# Fitting a nanobody to a bacterial toxin

A tryptophan sits on a helix of our target, a toxin from Alphaproteobacteria. It shares its site with leucines, several charged side chains and a loop near the start of the chain.

Here is the target: MPAPEKQRYRLTPKALGDLEEIWRYSAETWSSDQADIYIDELSHLFETIAVSPDMARERTEFTPPVRIHPHRSHLIVYTMERDEVIILRLLGGAQNWQAILSALD

And here is the nanobody we start from: QVQLQESGGGLVQAGGSLRLSCAASERLSIRMVVGWFRQGPGKEREFAAAILWMLGLTYYADSVKGRFTISRDNDKNTVYLQMNSLKPDDTAVYYCAAQRVDDTGEIFDDKGYIYWGQGTQVTVSS

A model of the two together, with the target as the first chain:
Amino acid sequence: MPAPEKQRYRLTPKALGDLEEIWRYSAETWSSDQADIYIDELSHLFETIAVSPDMARERTEFTPPVRIHPHRSHLIVYTMERDEVIILRLLGGAQNWQAILSALD
Amino acid sequence: QVQLQESGGGLVQAGGSLRLSCAASERLSIRMVVGWFRQGPGKEREFAAAILWMLGLTYYADSVKGRFTISRDNDKNTVYLQMNSLKPDDTAVYYCAAQRVDDTGEIFDDKGYIYWGQGTQVTVSS
């Protein structure tokens, strides 16, 4: 029998850029080791979201609708396409994230 | 400016295992993909496996799925390719390569990779 397929996720180019900025900021503020640890935490969170994508409600006030899951000082913004989770952005909680999400449609 | 150095190649009997290493000269960024390509005698270079460095997302050619496992060690700036159930057809020079994934990134095509190691020979005898 074939092995079960794992629930998958992918990141948009903008989400990869957001991660790079998070790493850079964390490394400058704390250390490279702490930045690596935090990125590893985010990686595991993405896997968790991929297994249970409905853990955050769909936010229809945005176009297109997104789901937003908070983690520490960041917001993981994602959507669903069939059986795949798409990580759209990773934004700071102190950023004007509502304006960012509304303007970048 | 990123330098890649492969190691771990050698001669092995069919059914055996080898582990290749690819050490990077400097810390790889989140957008870096490290891949393994191989070129057998009289064949074109082909994709084998790749890993998106900081997230650990992995990709495999159909010909190696279930037999090869790619992994990385952040502390050592090193990517590993564990090759199991080796066949004579796996005989090739194995190259480590790296690229920065952009908006149009192509993980499976060797033309997208900018940094290349010098290669390590793997020979699988019958």

The structures and effects on binding that follow all come from a prediction model, not from laboratory tests. Numbering runs sequentially along each chain, with no antibody scheme.

At the outset, the binder's R27 in CDR1 touches that tryptophan, target W23, and pairs with target D36. Binder R31 and R100 both pair with target E20, while binder I30 and L55 rest against target L19 and its neighbours. In each round, a script edits the best design so far, which we call the working design.

## Round 1: L52Y, M54S and L55E

Per the prediction, L52Y, M54S and L55E together appear to compromise binding severely. All three are in CDR2. Beforehand, binder L52 grazes target L16, binder M54 leans on target D36, and binder L55 nestles among target L11, L19, S43 and F46. Afterwards, the model cannot place the binder reliably. A charged glutamate in that greasy pocket is a plausible cause, though we cannot separate the edits. We keep the starting design.

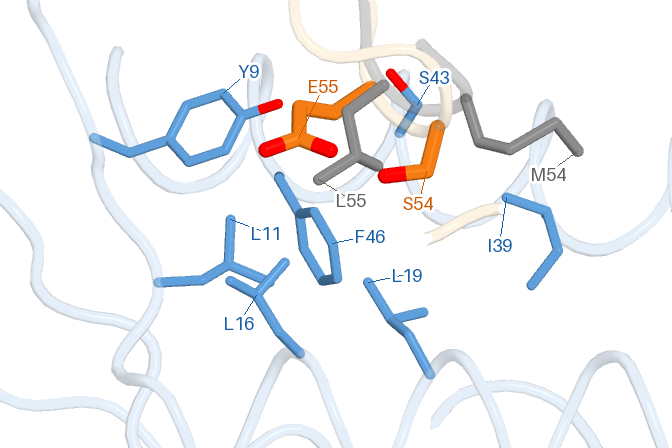
L55E and M54S are laid onto the earlier pose near target L11, L19, S43 and F46, with old side chains gray, new ones orange and target residues blue. In every panel, a dashed line is a polar contact in that particular model; the discussion ignores those that don't recur across predictions.

## Round 2: T104E and G105D

The T104E and G105D mutant looks like an improvement in the model. Neither CDR3 position holds a lasting contact before. Now binder E104 lies against target R10, while binder D105 stays free. A longer, acidic side chain plausibly suits that loop arginine, although either edit could contribute. Both enter the working design.

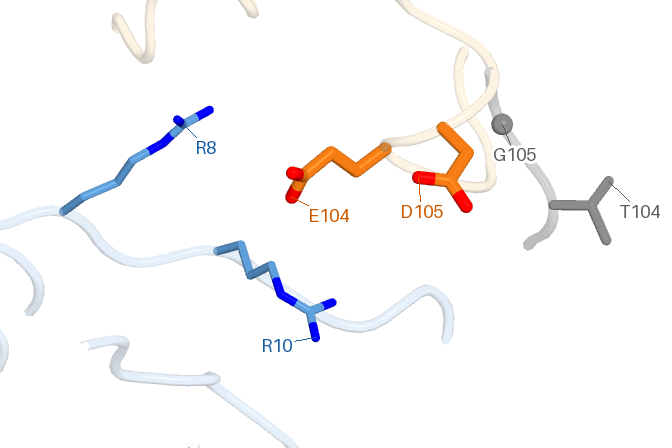
T104E and G105D appear near target R8 and R10, with the old binder laid onto the new pose.

## Round 3: I30P, L52G and M54F

Combining I30P, L52G and M54F greatly weakens predicted binding. In the working design, binder I30 covers target L19, E20 and I39, with binder L52 skimming target L16 and binder M54 on target D36. The variant has no trustworthy pose. Proline restricts a backbone and glycine loosens it, so CDR1 and CDR2 may both lose their shape. We discard the edits.

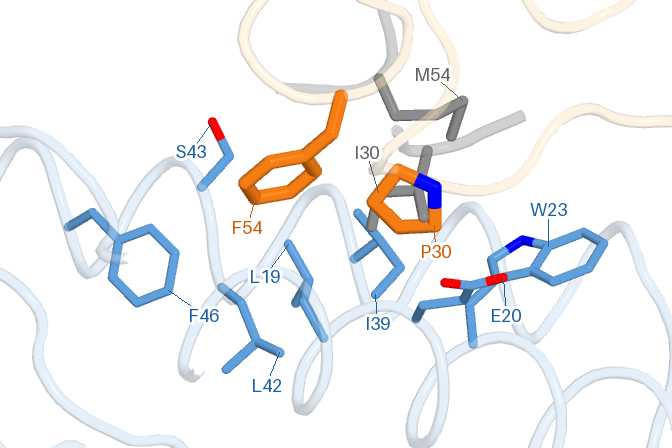
M54F and I30P are shown with target L19, E20, W23 and I39.

## Round 4: R27Y, D103E and E104R

Against the working design, the computed outcome for R27Y, D103E and E104R is a large loss. The old residues supply a salt bridge to target D36 and packing against target P13 and R10, respectively. We get no dependable new contacts to inspect. Still, tyrosine cannot form that bridge, and an arginine facing target R10 could be repelled. The working design stands.

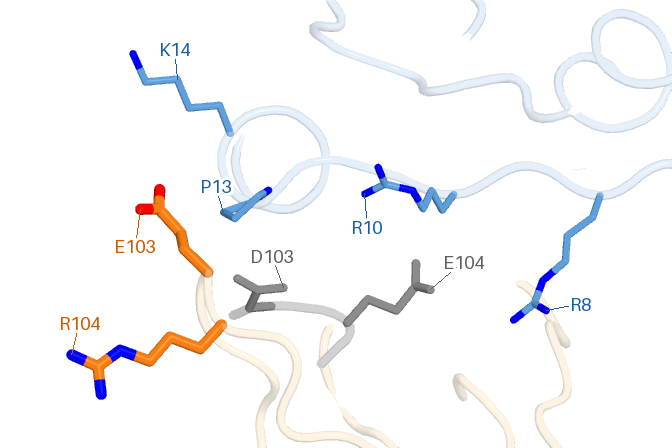
E104R and D103E are laid onto the earlier pose beside target R8, R10, P13 and K14.

## Round 5: I30V, Q99G and R100D

According to the model, I30V, Q99G and R100D appear to compromise binding. Binder V30 keeps target L19 and E20 and trades I39 for W23, and binder position 99 has no stable contact either way. Binder D100 gives up arginine's salt bridge to target E20, which makes the charge reversal my main suspect. The binder also shifts, picking up target Q7 while its R31 leaves target L16 and its D103 leaves target P13. Nothing carries forward.

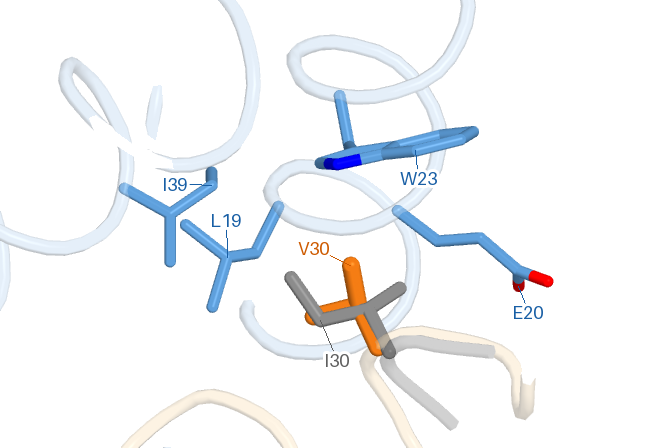
I30V is shown among target L19, E20, W23 and I39.

## Round 6: L57Y and T58R

Honestly, the L57Y and T58R mutant looks like a big step backward in the prediction. Binder L57 in CDR2 normally rests on target Y9, and binder T58 has no regular partner. With the edits, the pose becomes uncertain. Two larger side chains may crowd the target's loop, but that is a guess. We drop both.

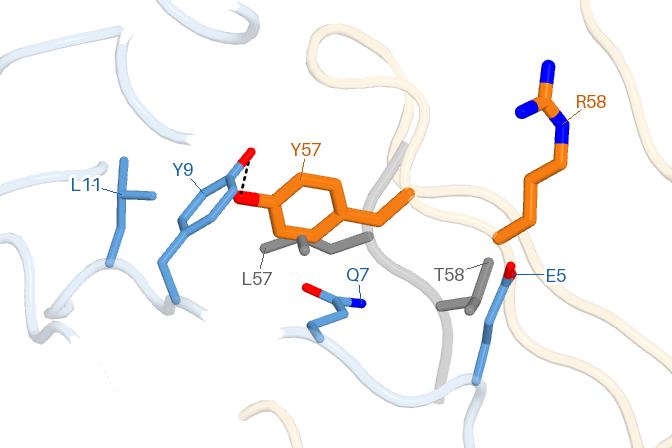
L57Y and T58R are shown with target E5, Q7, Y9 and L11.

## Round 7: L52F and D103Y

Pairing L52F with D103Y weakens modelled binding. Binder F52 now presses on target L16, which leucine only brushes, and binder Y103 meets target P13 as aspartate does. Elsewhere, binder R27 gains target W23, while binder L55 stops packing against target S43. Perhaps the rings nudge L55 out of position; added contact in one spot need not help the whole. Neither edit stays.

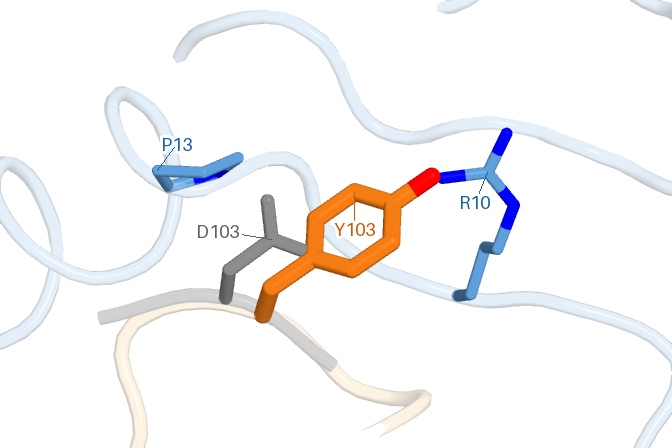
D103Y is shown beside target R10 and P13.

## Round 8: R31I and V101W

For R31I and V101W, the predicted result relative to the working design is a heavy loss. Binder R31 lies along target L16 and E20 and forms a salt bridge with the latter, while binder V101 just reaches target L16. The variant cannot be placed with confidence. Isoleucine has no charge to offer, and tryptophan may be too bulky here. We keep neither.

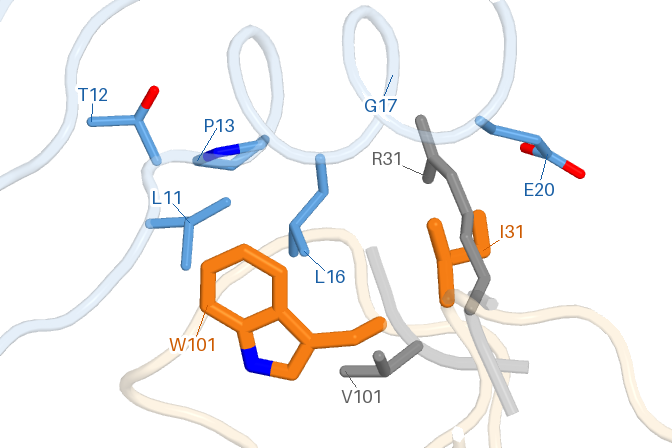
R31I and V101W are shown with target P13, L16, G17 and E20.

## Round 9: L55F and V101I

Per the computation, L55F and V101I appear to compromise binding. Binder F55 retains target L11 and L19, moves its packing from S43 to I39, and makes a backbone hydrogen bond to S43. Binder I101 grazes target L16 just as valine does. I would infer that the pocket prefers leucine's shape to a flat ring. The working design is unchanged.

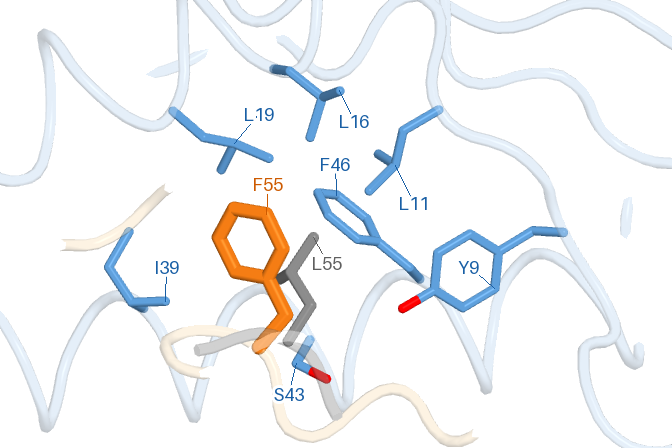
L55F is shown among target L11, L19, I39, S43 and F46.

## Round 10: I107V and F108Y

The I107V and F108Y mutant looks like an improvement in predicted binding. Neither CDR3 position engages the target consistently, before or after, so their own contacts do not explain it. Nearby, binder E104 gains a hydrogen bond to the backbone of target L11, which suggests that CDR3 settles differently. We carry both forward.

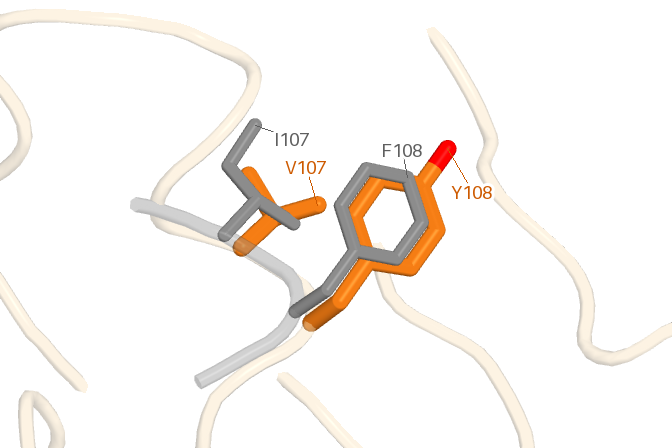
I107V and F108Y are shown with no target residue close enough to draw.

## Round 11: I30V, V101I and D102S

Making I30V, V101I and D102S improves computed binding. Binder V30 again holds target L19 and E20 and exchanges I39 for W23. Binder I101 gains a faint touch on target L16, and binder S102 skims target P13 and L16 as aspartate does. The first two edits also occur in the losses of rounds 5 and 9, so a losing set need not condemn every member. No single edit can take the credit here, and all three join the working design.

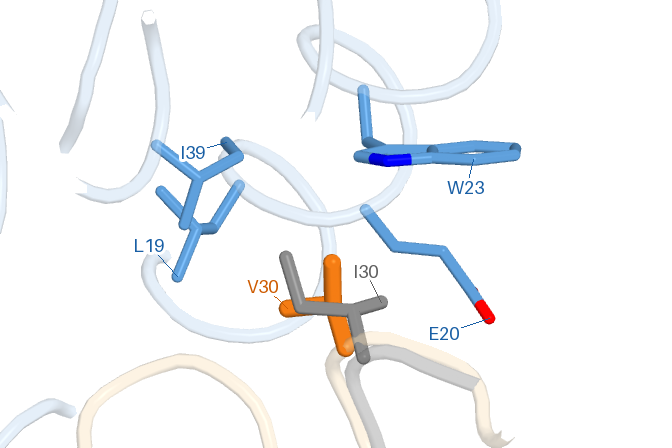
I30V appears beside target L19, E20, W23 and I39.

## Round 12: R27E and D103N

Compared with the working design, R27E and D103N come out as a predicted loss. Binder R27 forms salt bridges with target D33 and D36; glutamate removes them and puts a negative charge near D36. Binder N103 only brushes target P13 and L16, where aspartate sits firmly against P13. Repulsion and looser packing may both count. We set the pair aside.

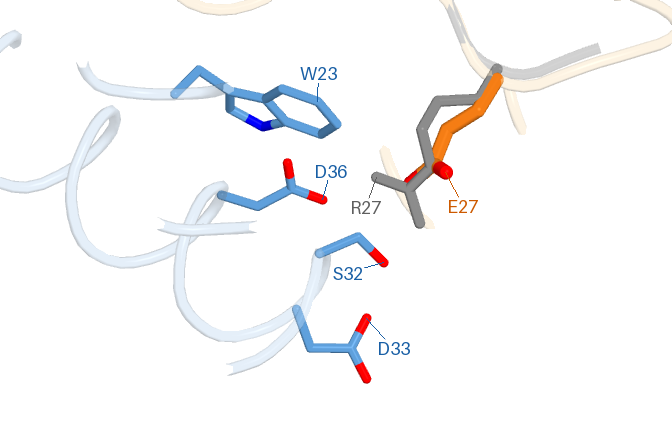
R27E is shown with target W23, S32, D33 and D36.

## Round 13: M32R and D110E

In the model, M32R and D110E appear to compromise binding badly. Neither position, in CDR1 and CDR3 respectively, has a persistent target contact in either form. Binder R27 gains target W23, and binder T58 loses a backbone hydrogen bond that it has by now made with target R8. That hardly explains so large a drop, and the cause may lie within the nanobody. We reject both.

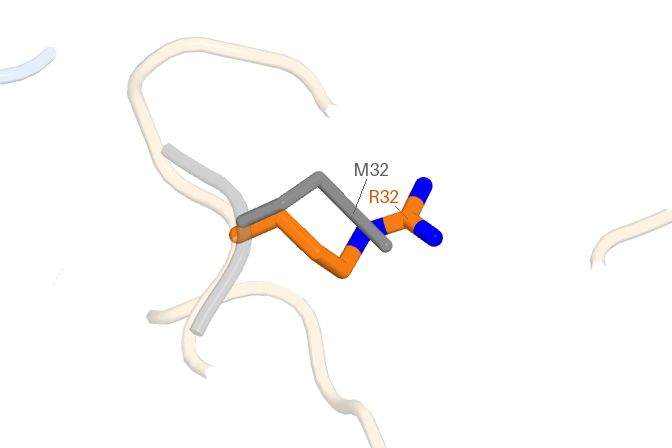
M32R is shown with no target residue within drawing distance.

## Round 14: V34I and K111G

Honestly, the V34I and K111G mutant looks like a wash in the prediction. Binder positions 34 in CDR1 and 111 in CDR3 make no lasting contact with the target before or after, which fits that result. We stay with the working design.

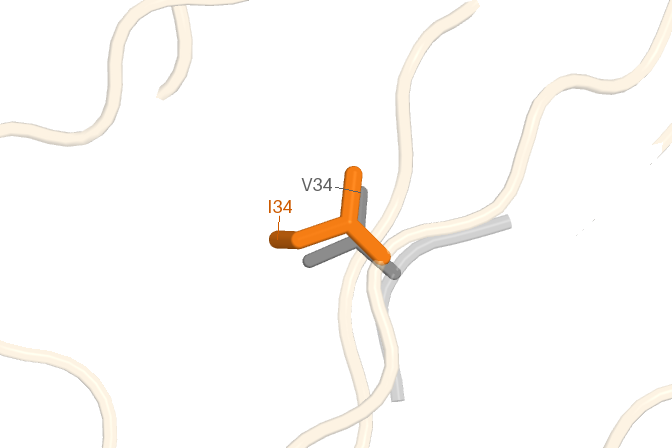
V34I is shown with no target residue near enough to include.

## Round 15: L55G and S102N

Introducing L55G and S102N sharply weakens predicted binding. Where leucine fills the pocket of target L11, L19, S43 and F46, binder G55 merely grazes target I39, D40 and S43. Binder M54 moves from target D36 to L19, and binder V30 loses that same leucine. Binder N102 keeps serine's light contacts, so the loss of the pocket-filling side chain is the likelier cause. Neither edit is kept.

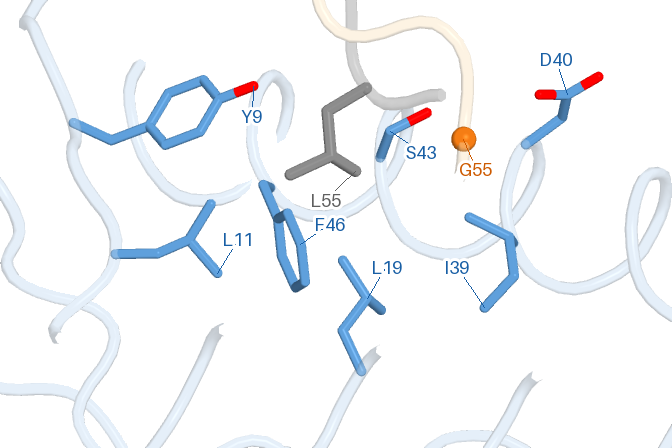
L55G is shown among target L11, L19, I39, D40, S43 and F46.

## Round 16: R31P and L57W

With the working design as our reference, the modelled outcome for R31P and L57W is a large loss. Binder P31 still touches target E20 but loses the salt bridge and target L16. Binder W57 spreads over target Q7, Y9 and L11 and hydrogen-bonds to Y9. Yet the pose moves, breaking the contacts of binder T58, D103 and E104 with target R8, P13 and R10, respectively. Tryptophan's new contacts apparently cannot pay for all that, and we drop the pair.

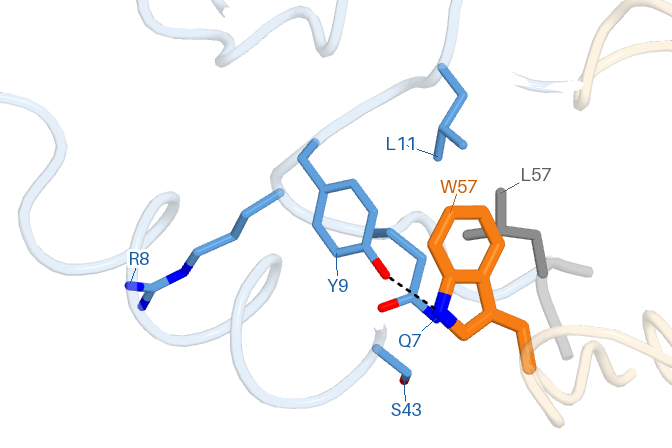
L57W is shown with target Q7, R8, Y9 and L11.

## Round 17: R31Y and L55S

Per the prediction, R31Y and L55S appear to compromise binding drastically. The edits remove the arginine that pairs with target E20 and the leucine seated among target L11, L19 and F46, and no reliable pose emerges. Tyrosine lacks the charge and serine is small and polar, so either could be responsible. The working design stays.

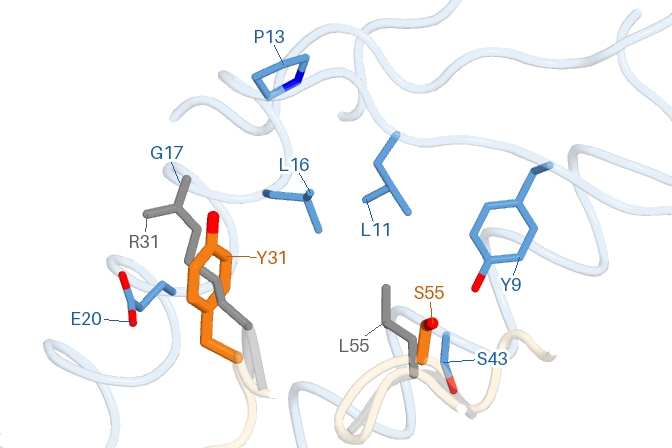
L55S and R31Y are laid onto the earlier pose near target L11, L16, E20 and S43.

## The resulting design

The best design overall is the one from round 11, carrying I30V, V101I, D102S, T104E, G105D, I107V and F108Y. It is predicted to bind far better than the start, with a confidently modelled interface.

Here is its sequence: QVQLQESGGGLVQAGGSLRLSCAASERLSVRMVVGWFRQGPGKEREFAAAILWMLGLTYYADSVKGRFTISRDNDKNTVYLQMNSLKPDDTAVYYCAAQRISDEDEVYDDKGYIYWGQGTQVTVSS

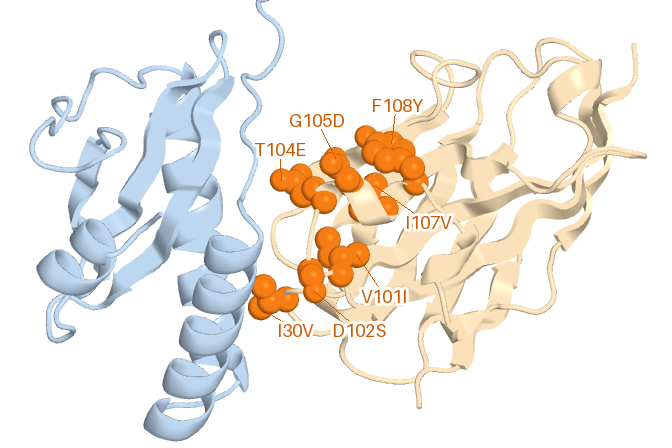
The whole final complex shows the target in pale blue and the binder in pale orange, with side chains that differ from the start as orange spheres.

So what does this target want? The predictions favor a leucine at binder position 55, in the pocket of target L11, L19, S43 and F46. Around it, they favor moderate hydrophobic side chains: binder V30 on target L19 and W23, binder M54 on target D36 and I39, and binder L57 on target Y9.

They also favor complementary charges. Binder R27 meets target D33 and D36, and binder R31 and R100 share target E20. In CDR3, binder D103 rests on target P13, and binder E104 lies against target R10 while hydrogen-bonding to the backbone of target L11.

Because the edits come in groups, each preference is an inference. With that caution, the predictions favor leaving those arginines and L55 alone, keeping proline out of binder positions 30 and 31, and avoiding large aromatics at 52 and 57. The computed gains come from modest changes around that core, mostly in CDR3.